Q: A tryptophan on one of the target's helices is surrounded by side chains from the binder. What are these two proteins?

A: The target is a bacterial polymerase beta nucleotidyltransferase domain-containing protein, and its partner is a three-helix minibinder of 63 residues. Every structure here is predicted, and every statement about binding is inferred from those models, with nothing measured.

Q: Here is the target sequence: MIDIINRTLADFPEVRFCTLFGSAAQGRLTAHSDIDIAVAAQRKLTPEYKVRLSHTLSSALKREVDLVDLQEVSGLILEQALCKAVIVKNDDHELYARLLKRLWYNQSDMMPYVKQILEQRSSNWLQ

And here is the starting binder: MLERLRRAKRRFVEKVDDPEVLHRILMKFLRVKELIERYAAEGNEEVERAIEEFIEELEEAAQ

In silico complex, binder last:
Amino acid sequence: MIDIINRTLADFPEVRFCTLFGSAAQGRLTAHSDIDIAVAAQRKLTPEYKVRLSHTLSSALKREVDLVDLQEVSGLILEQALCKAVIVKNDDHELYARLLKRLWYNQSDMMPYVKQILEQRSSNWLQ
Amino acid sequence: MLERLRRAKRRFVEKVDDPEVLHRILMKFLRVKELIERYAAEGNEEVERAIEEFIEELEEAAQ
Repeated sequence: MIDIINRTLADFPEVRFCTLFGSAAQGRLTAHSDIDIAVAAQRKLTPEYKVRLSHTLSSALKREVDLVDLQEVSGLILEQALCKAVIVKNDDHELYARLLKRLWYNQSDMMPYVKQILEQRSSNWLQ
Repeated sequence: MLERLRRAKRRFVEKVDDPEVLHRILMKFLRVKELIERYAAEGNEEVERAIEEFIEELEEAAQ
């Protein structure tokens, strides 16, 4: 699967980063499961580029492909595609770092929860 | 602790560009966040220790 994806991506050189996530990444792929593939270029992919890439990947893999542009997504999808995924292609170290930093900034602020924990303790004394 | 955590988070993301370090620390952050969210109403020493240890890891990774 990874080799097929990389051979296909050779025709799409703007794609510098690619992960496989979802059921395929966790070894739970069934005959009816779509393949979740995340990609990134330096900028958002055009709709036409995404359609062509998705169709080409689906044809090569002989399965439906759910294609995600990492420049367009946030929250849970971004987390799954970067943290619960298999890296298929990583040709741009700086792009990968930028995507990870964006995920970091997209995380919920945990400070209200930390404050709540400390205040519950402080029914006796604060630090 | 709140102020120290905020500083450590800011310094880490400003100073670290290695995606392997970023990914490793992000995975630890997600685990700590999950722990915090699960135990937020209870308030306990284990959660406070987990936060303190995460702050120390952020500070070390930013060195």

How do they meet?

A: The tryptophan, target W104, touches all three binder helices, with helix 2 running along the site. Target residues discussed here are numbered 79 or above, so lower numbers belong to the binder.

Q: Binder V13, in helix 1, touches target K101, W104 and Y105 and has a backbone hydrogen bond to K101. What does V13->L do?

A: Predicted binding is about the same, so the starting design remains the current lead. Leucine keeps the hydrogen bond and both aromatic neighbours but stops packing against K101. The extra bulk seems merely tolerated.

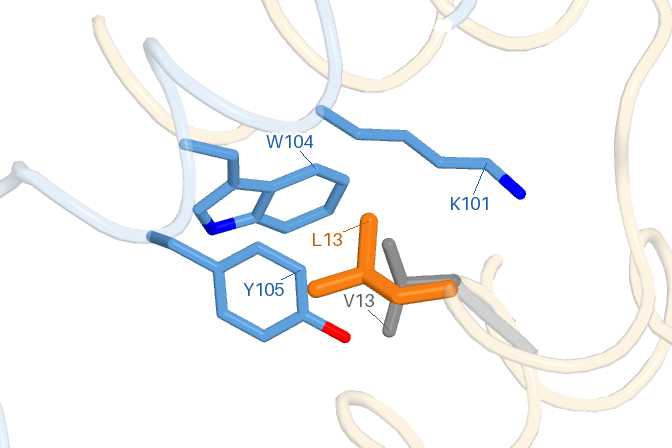
V13->L beside target K101, W104 and Y105, with the old side chain gray, the new one orange and target residues blue. In every panel, a dashed line is a polar contact in that particular model; the text goes by what most predictions agree on, which may be fewer bonds.

Q: In helix 2, P19 rests on target H93, Y96 and A97, and H23 on L100. What about P19->N with H23->Y?

A: This variant is expected to be a weaker binder and is set aside. It has no reliable modelled placement. Losing proline's nonpolar ring may be the cost, though the tyrosine could also be responsible.

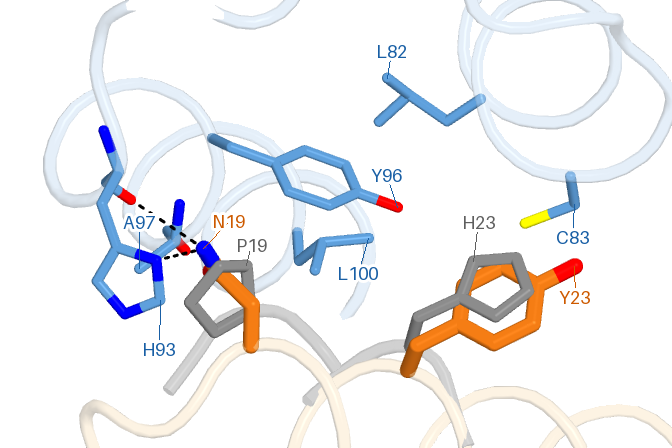
P19->N and H23->Y with target H93, Y96, A97 and L100.

Q: Loop residue A40 only grazes target Y113, Q116, I117 and Q120. How does A40->G fare?

A: Predicted binding is far stronger, and this becomes the current lead. Glycine just brushes I117. Elsewhere, L2 trades target V114 for E119, and H23 reaches C83. Such shifts hardly explain the gain; perhaps glycine lets the loop turn more easily or sit without crowding.

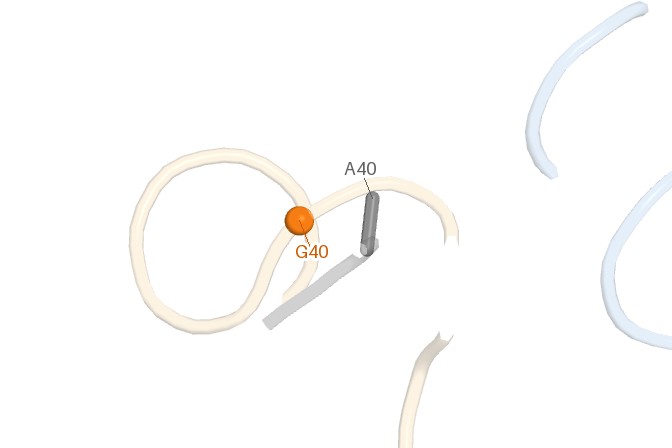
A40->G, with the old binder laid onto the new pose.

Q: H23 now touches target C83, while F29, also in helix 2, meets Q107, M110 and M111. What follows from H23->L and F29->L?

A: The pair gives stronger predicted binding and is carried forward. L23 lies against C83 and L100, and L29 against W104, Q107 and M111. Leucine plausibly suits the nonpolar patch at C83 better than histidine, but neither change is tested alone.

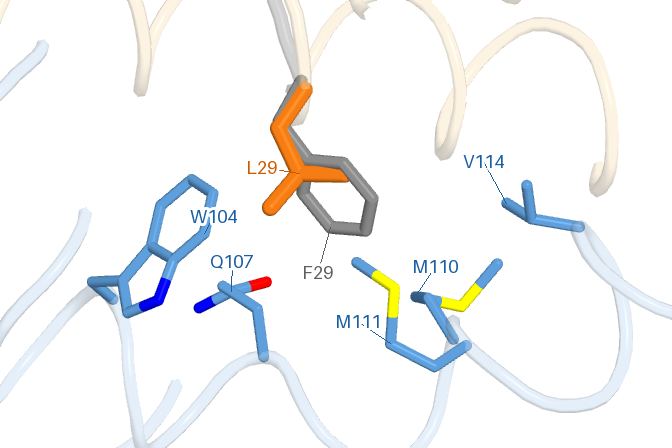
F29->L among target W104, Q107, M110 and M111.

Q: L22 in helix 2 sits against target A97, L100 and K101, and L58 in helix 3 against W104. What about L22->E with L58->I?

A: Predicted binding is far weaker, so the current lead stands. No dependable pose emerges. A likely cause is putting a charge where leucine covers nonpolar surface, although L58->I may contribute.

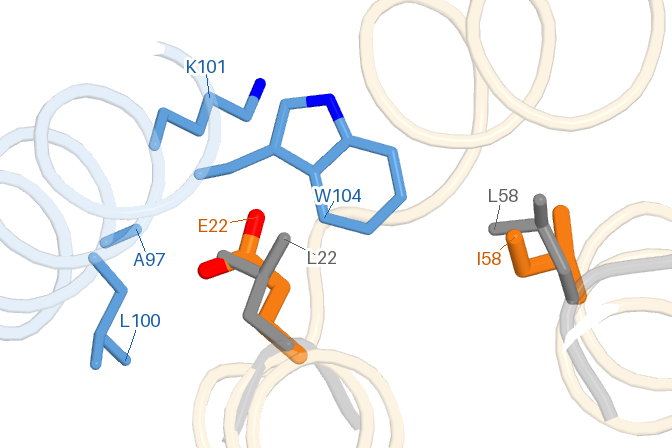
L22->E and L58->I laid onto the earlier design's pose, near target A97, L100, K101 and W104.

Q: Loop residue V16 makes a backbone hydrogen bond to target K101, and V32 in helix 2 skims V114. How do V16->D and V32->I compare?

A: They are expected to make a weaker binder and are dropped. D16 loses that bond and scarcely reaches K101, while I32 only brushes M110 and V114. An acid placed near a lysine does not guarantee a salt bridge, and the lost bond may matter here.

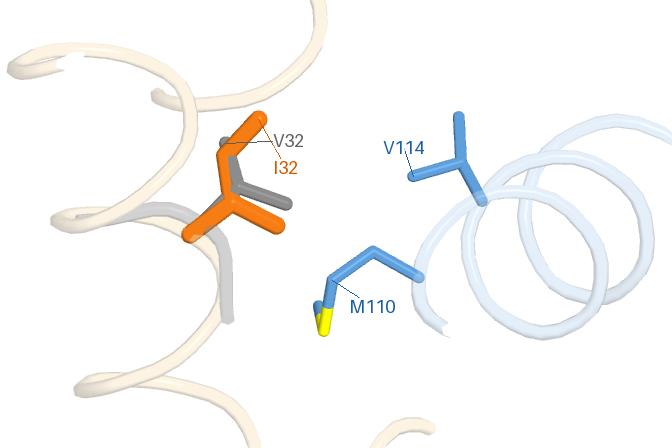
V32->I beside target M110 and V114.

Q: V13 bonds to target K101 and touches W104 and Y105. K33 in helix 2 forms a salt bridge with E79 and leans on M110. What of V13->T with K33->L?

A: Predicted binding hardly moves, and neither is kept. T13 hydrogen-bonds to W104 and touches Y105, while L33 retains M110. The salt bridge may be dispensable, or other contacts may offset its loss.

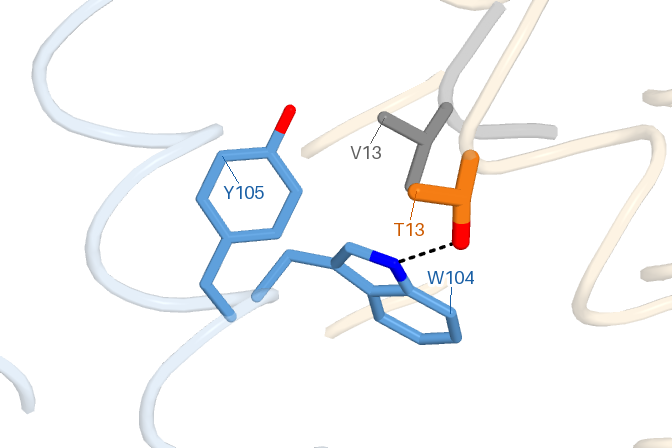
V13->T with target W104 and Y105.

Q: F54 in helix 3 touches target W104. What happens with F54->L?

A: The variant is expected to bind about as well, leaving the current lead in place. L54 has no consistent target contact, which suggests that the ring's contact with W104 adds little.

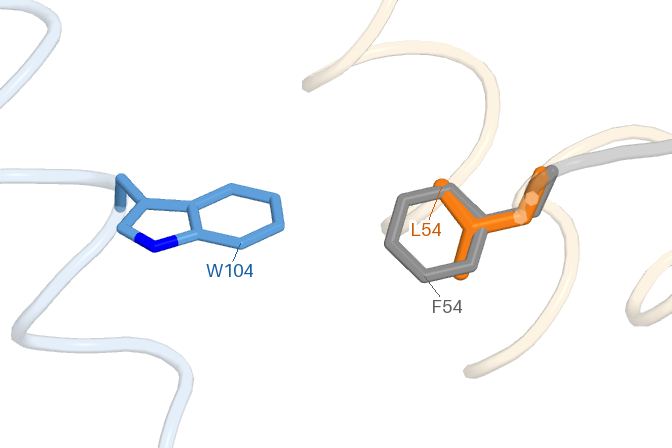
F54->L near target W104.

Q: V13, I25 in helix 2 and L29 all border target W104, with L29 also meeting Q107 and M111. What about V13->I, I25->M and L29->F together?

A: This is expected to be a stronger binder and becomes the current lead. All three still touch W104; I13 adds packing against K101, and F29 keeps Q107 but not M111. Binder L22 also gains a backbone hydrogen bond to W104. The fit around the tryptophan may improve, though no single change can take the credit.

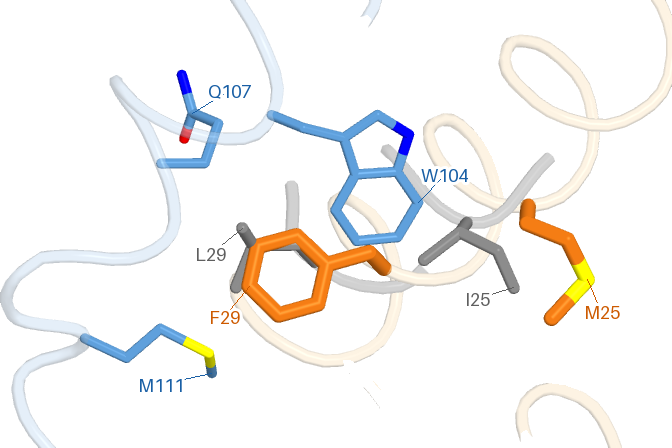
L29->F and I25->M with target W104, Q107 and M111.

Q: From there, I13 touches target K101, W104 and Y105, L23 touches C83 and L100, and F29 touches W104 and Q107. What do I13->V, L23->H and F29->Y do?

A: They leave predicted binding essentially level and are not adopted. V13 keeps the same partners, H23 swaps C83 for a hydrogen bond to the backbone of L82, and Y29 adds M110. Histidine's bond may make up for lost nonpolar contact.

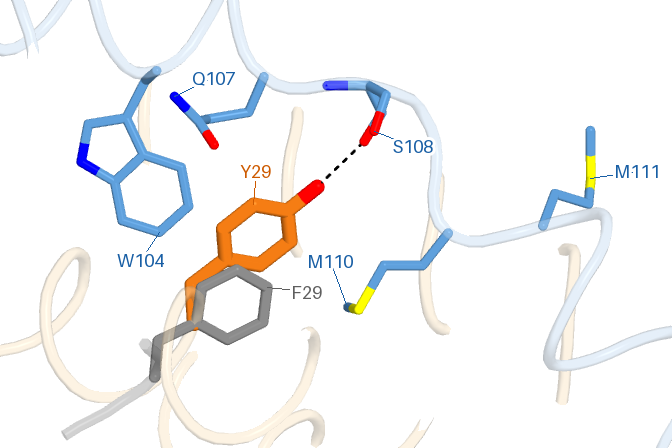
F29->Y among target W104, Q107, S108, M110 and M111.

Q: In helix 2, L26 lies against target C83, L103 and W104, and L30 against E79 and Q107. What if L26->E and L30->F accompany I13->K, beside K101 and W104?

A: A far weaker binder is predicted, and the current lead is retained. The complex cannot be placed with confidence. Charges at two nonpolar positions flanking W104 are probably costly, and the larger residue at 30 might add crowding.

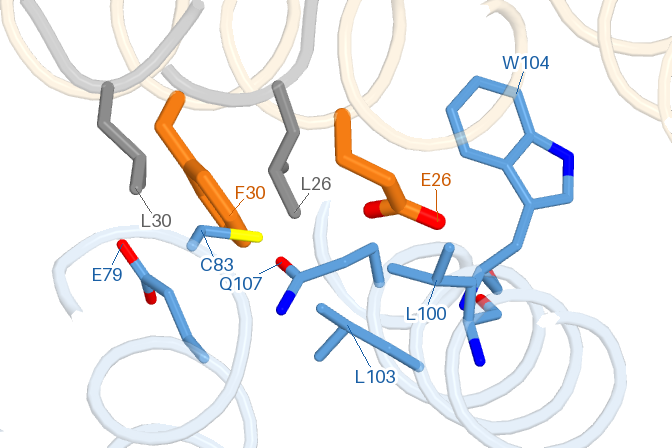
L26->E and L30->F with target E79, C83, L103, W104 and Q107.

Q: I13 still contacts target K101, W104 and Y105, while F54 now only grazes W104. How does I13->V with F54->L turn out?

A: Predicted binding is stronger, and both changes enter the current lead. V13 has the same partners as isoleucine, and L54 has no lasting target contact, so the contacts do not explain the gain. F54->L alone makes little difference in the earlier design, so context may matter.

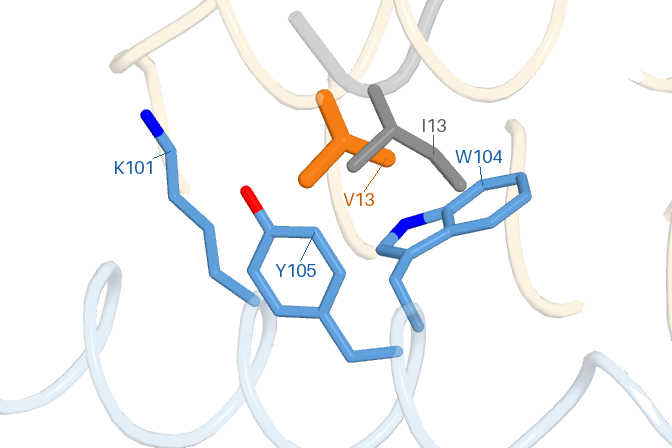
I13->V beside target K101, W104 and Y105.

Q: L2 in helix 1 touches target V114, and G40 brushes I117. What about L2->F with G40->S?

A: Predicted binding becomes much weaker, and the variant is discarded. F2 spreads over M111, V114 and L118, while S40 finds no regular partner on the target. Given the result for A40->G, a side chain at 40 is the likelier problem, though the phenylalanine cannot be ruled out.

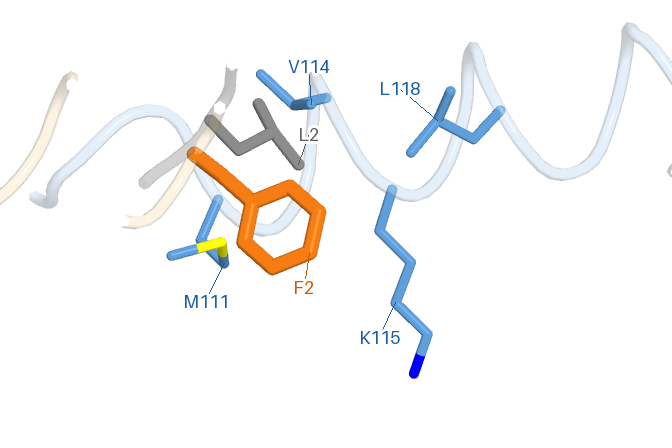
L2->F with target M111, V114, K115 and L118.

Q: F12 in helix 1 rests on target W104, while L22 covers A97, L100 and K101 and hydrogen-bonds to W104 through its backbone. How do F12->L and L22->A fare?

A: Together they give far weaker predicted binding, and neither is carried forward. The binder's position on the target becomes uncertain. Both side chains shrink, which probably leaves gaps in the nonpolar packing around W104, but their effects cannot be separated.

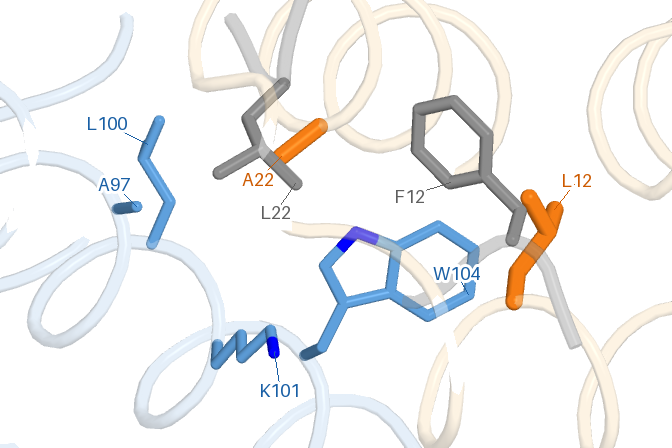
L22->A and F12->L with target A97, L100, K101 and W104.

Q: L30 meets target E79 and Q107, and K33 now hydrogen-bonds to Q107 and touches M110. What comes of L30->Q and K33->I?

A: The result is expected to be a weaker binder, so both old residues stay. Q30 hydrogen-bonds to E79, but I33 only skims V114, and binder I36 loses M110. The new bond apparently fails to repay the lost contacts with Q107 and M110.

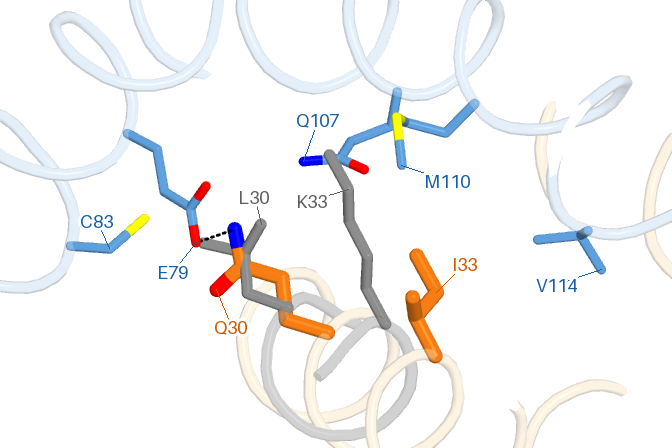
L30->Q and K33->I with target E79, Q107, M110 and V114.

Q: Near the start of helix 1, L2 touches target V114 and L5 touches M110. What do L2->K and L5->I do?

A: Predicted binding is much the same, and the current lead is unchanged. K2 lies against K115, and I5 against M111. This end of the helix may have room to shift, letting lysine keep its charge in water.

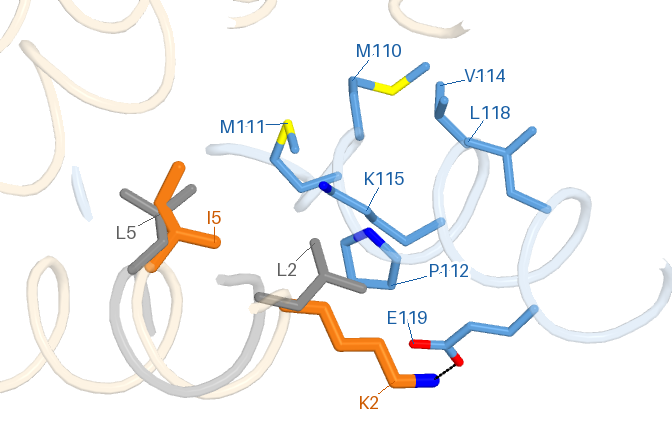
L2->K and L5->I near target M110, M111, V114 and K115.

Q: R6 in helix 1 has no persistent contact with the target, and loop residue A41 just grazes target I117. What about R6->V with A41->Q?

A: The variant is expected to bind comparably and is not adopted. V6 touches M111, and Q41 makes a backbone hydrogen bond to Q120. Extra contacts at the edge of the site seem to add little.

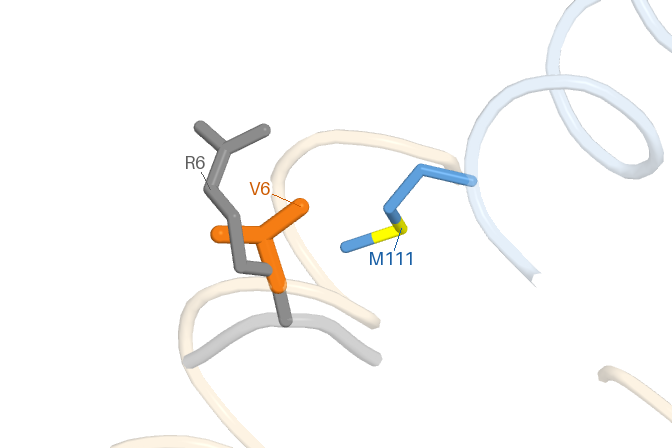
R6->V beside target M111.

Q: Which design ranks best overall?

A: It is the current lead left by I13->V with F54->L: MLERLRRAKRRFVEKVDDPEVLLRMLMKFLRVKELIERYGAEGNEEVERAIEELIEELEEAAQ

It differs from the start by H23->L, I25->M, A40->G and F54->L, since positions 13 and 29 return to their starting residues. Its predicted binding is far stronger than that of the start, and its interface is modelled with confidence.

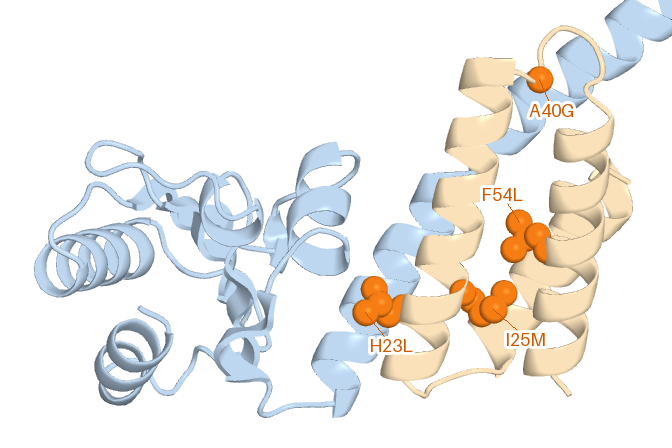
The whole final complex, with the target pale blue, the binder pale orange and the side chains that differ from the start as orange spheres.

Q: What does this target want from a binder?

A: The predictions favor a nonpolar collar around target W104, formed by binder F12, V13, M25, L26 and F29. Beside it, P19, L22 and L23 cover the patch around target A97, L100 and C83. The backbones of V13 and V16 hydrogen-bond to K101, which also pairs with the acidic D17. Further along helix 2, L30, K33 and I36 hold the stretch from Q107 to Y113. Glycine at 40 is the only improvement isolated by a single change, although it makes almost no contact.

Uncharged substitutions of similar size appear tolerated at 13 and 29, as are some changes near the start of helix 1. The models disfavor variants that put charges at 13, 22 or 26, shrink 12 and 22, make 16, 19 or 30 polar, or restore a side chain at 40. Those warnings come from combined changes, so the blame on each position remains an inference.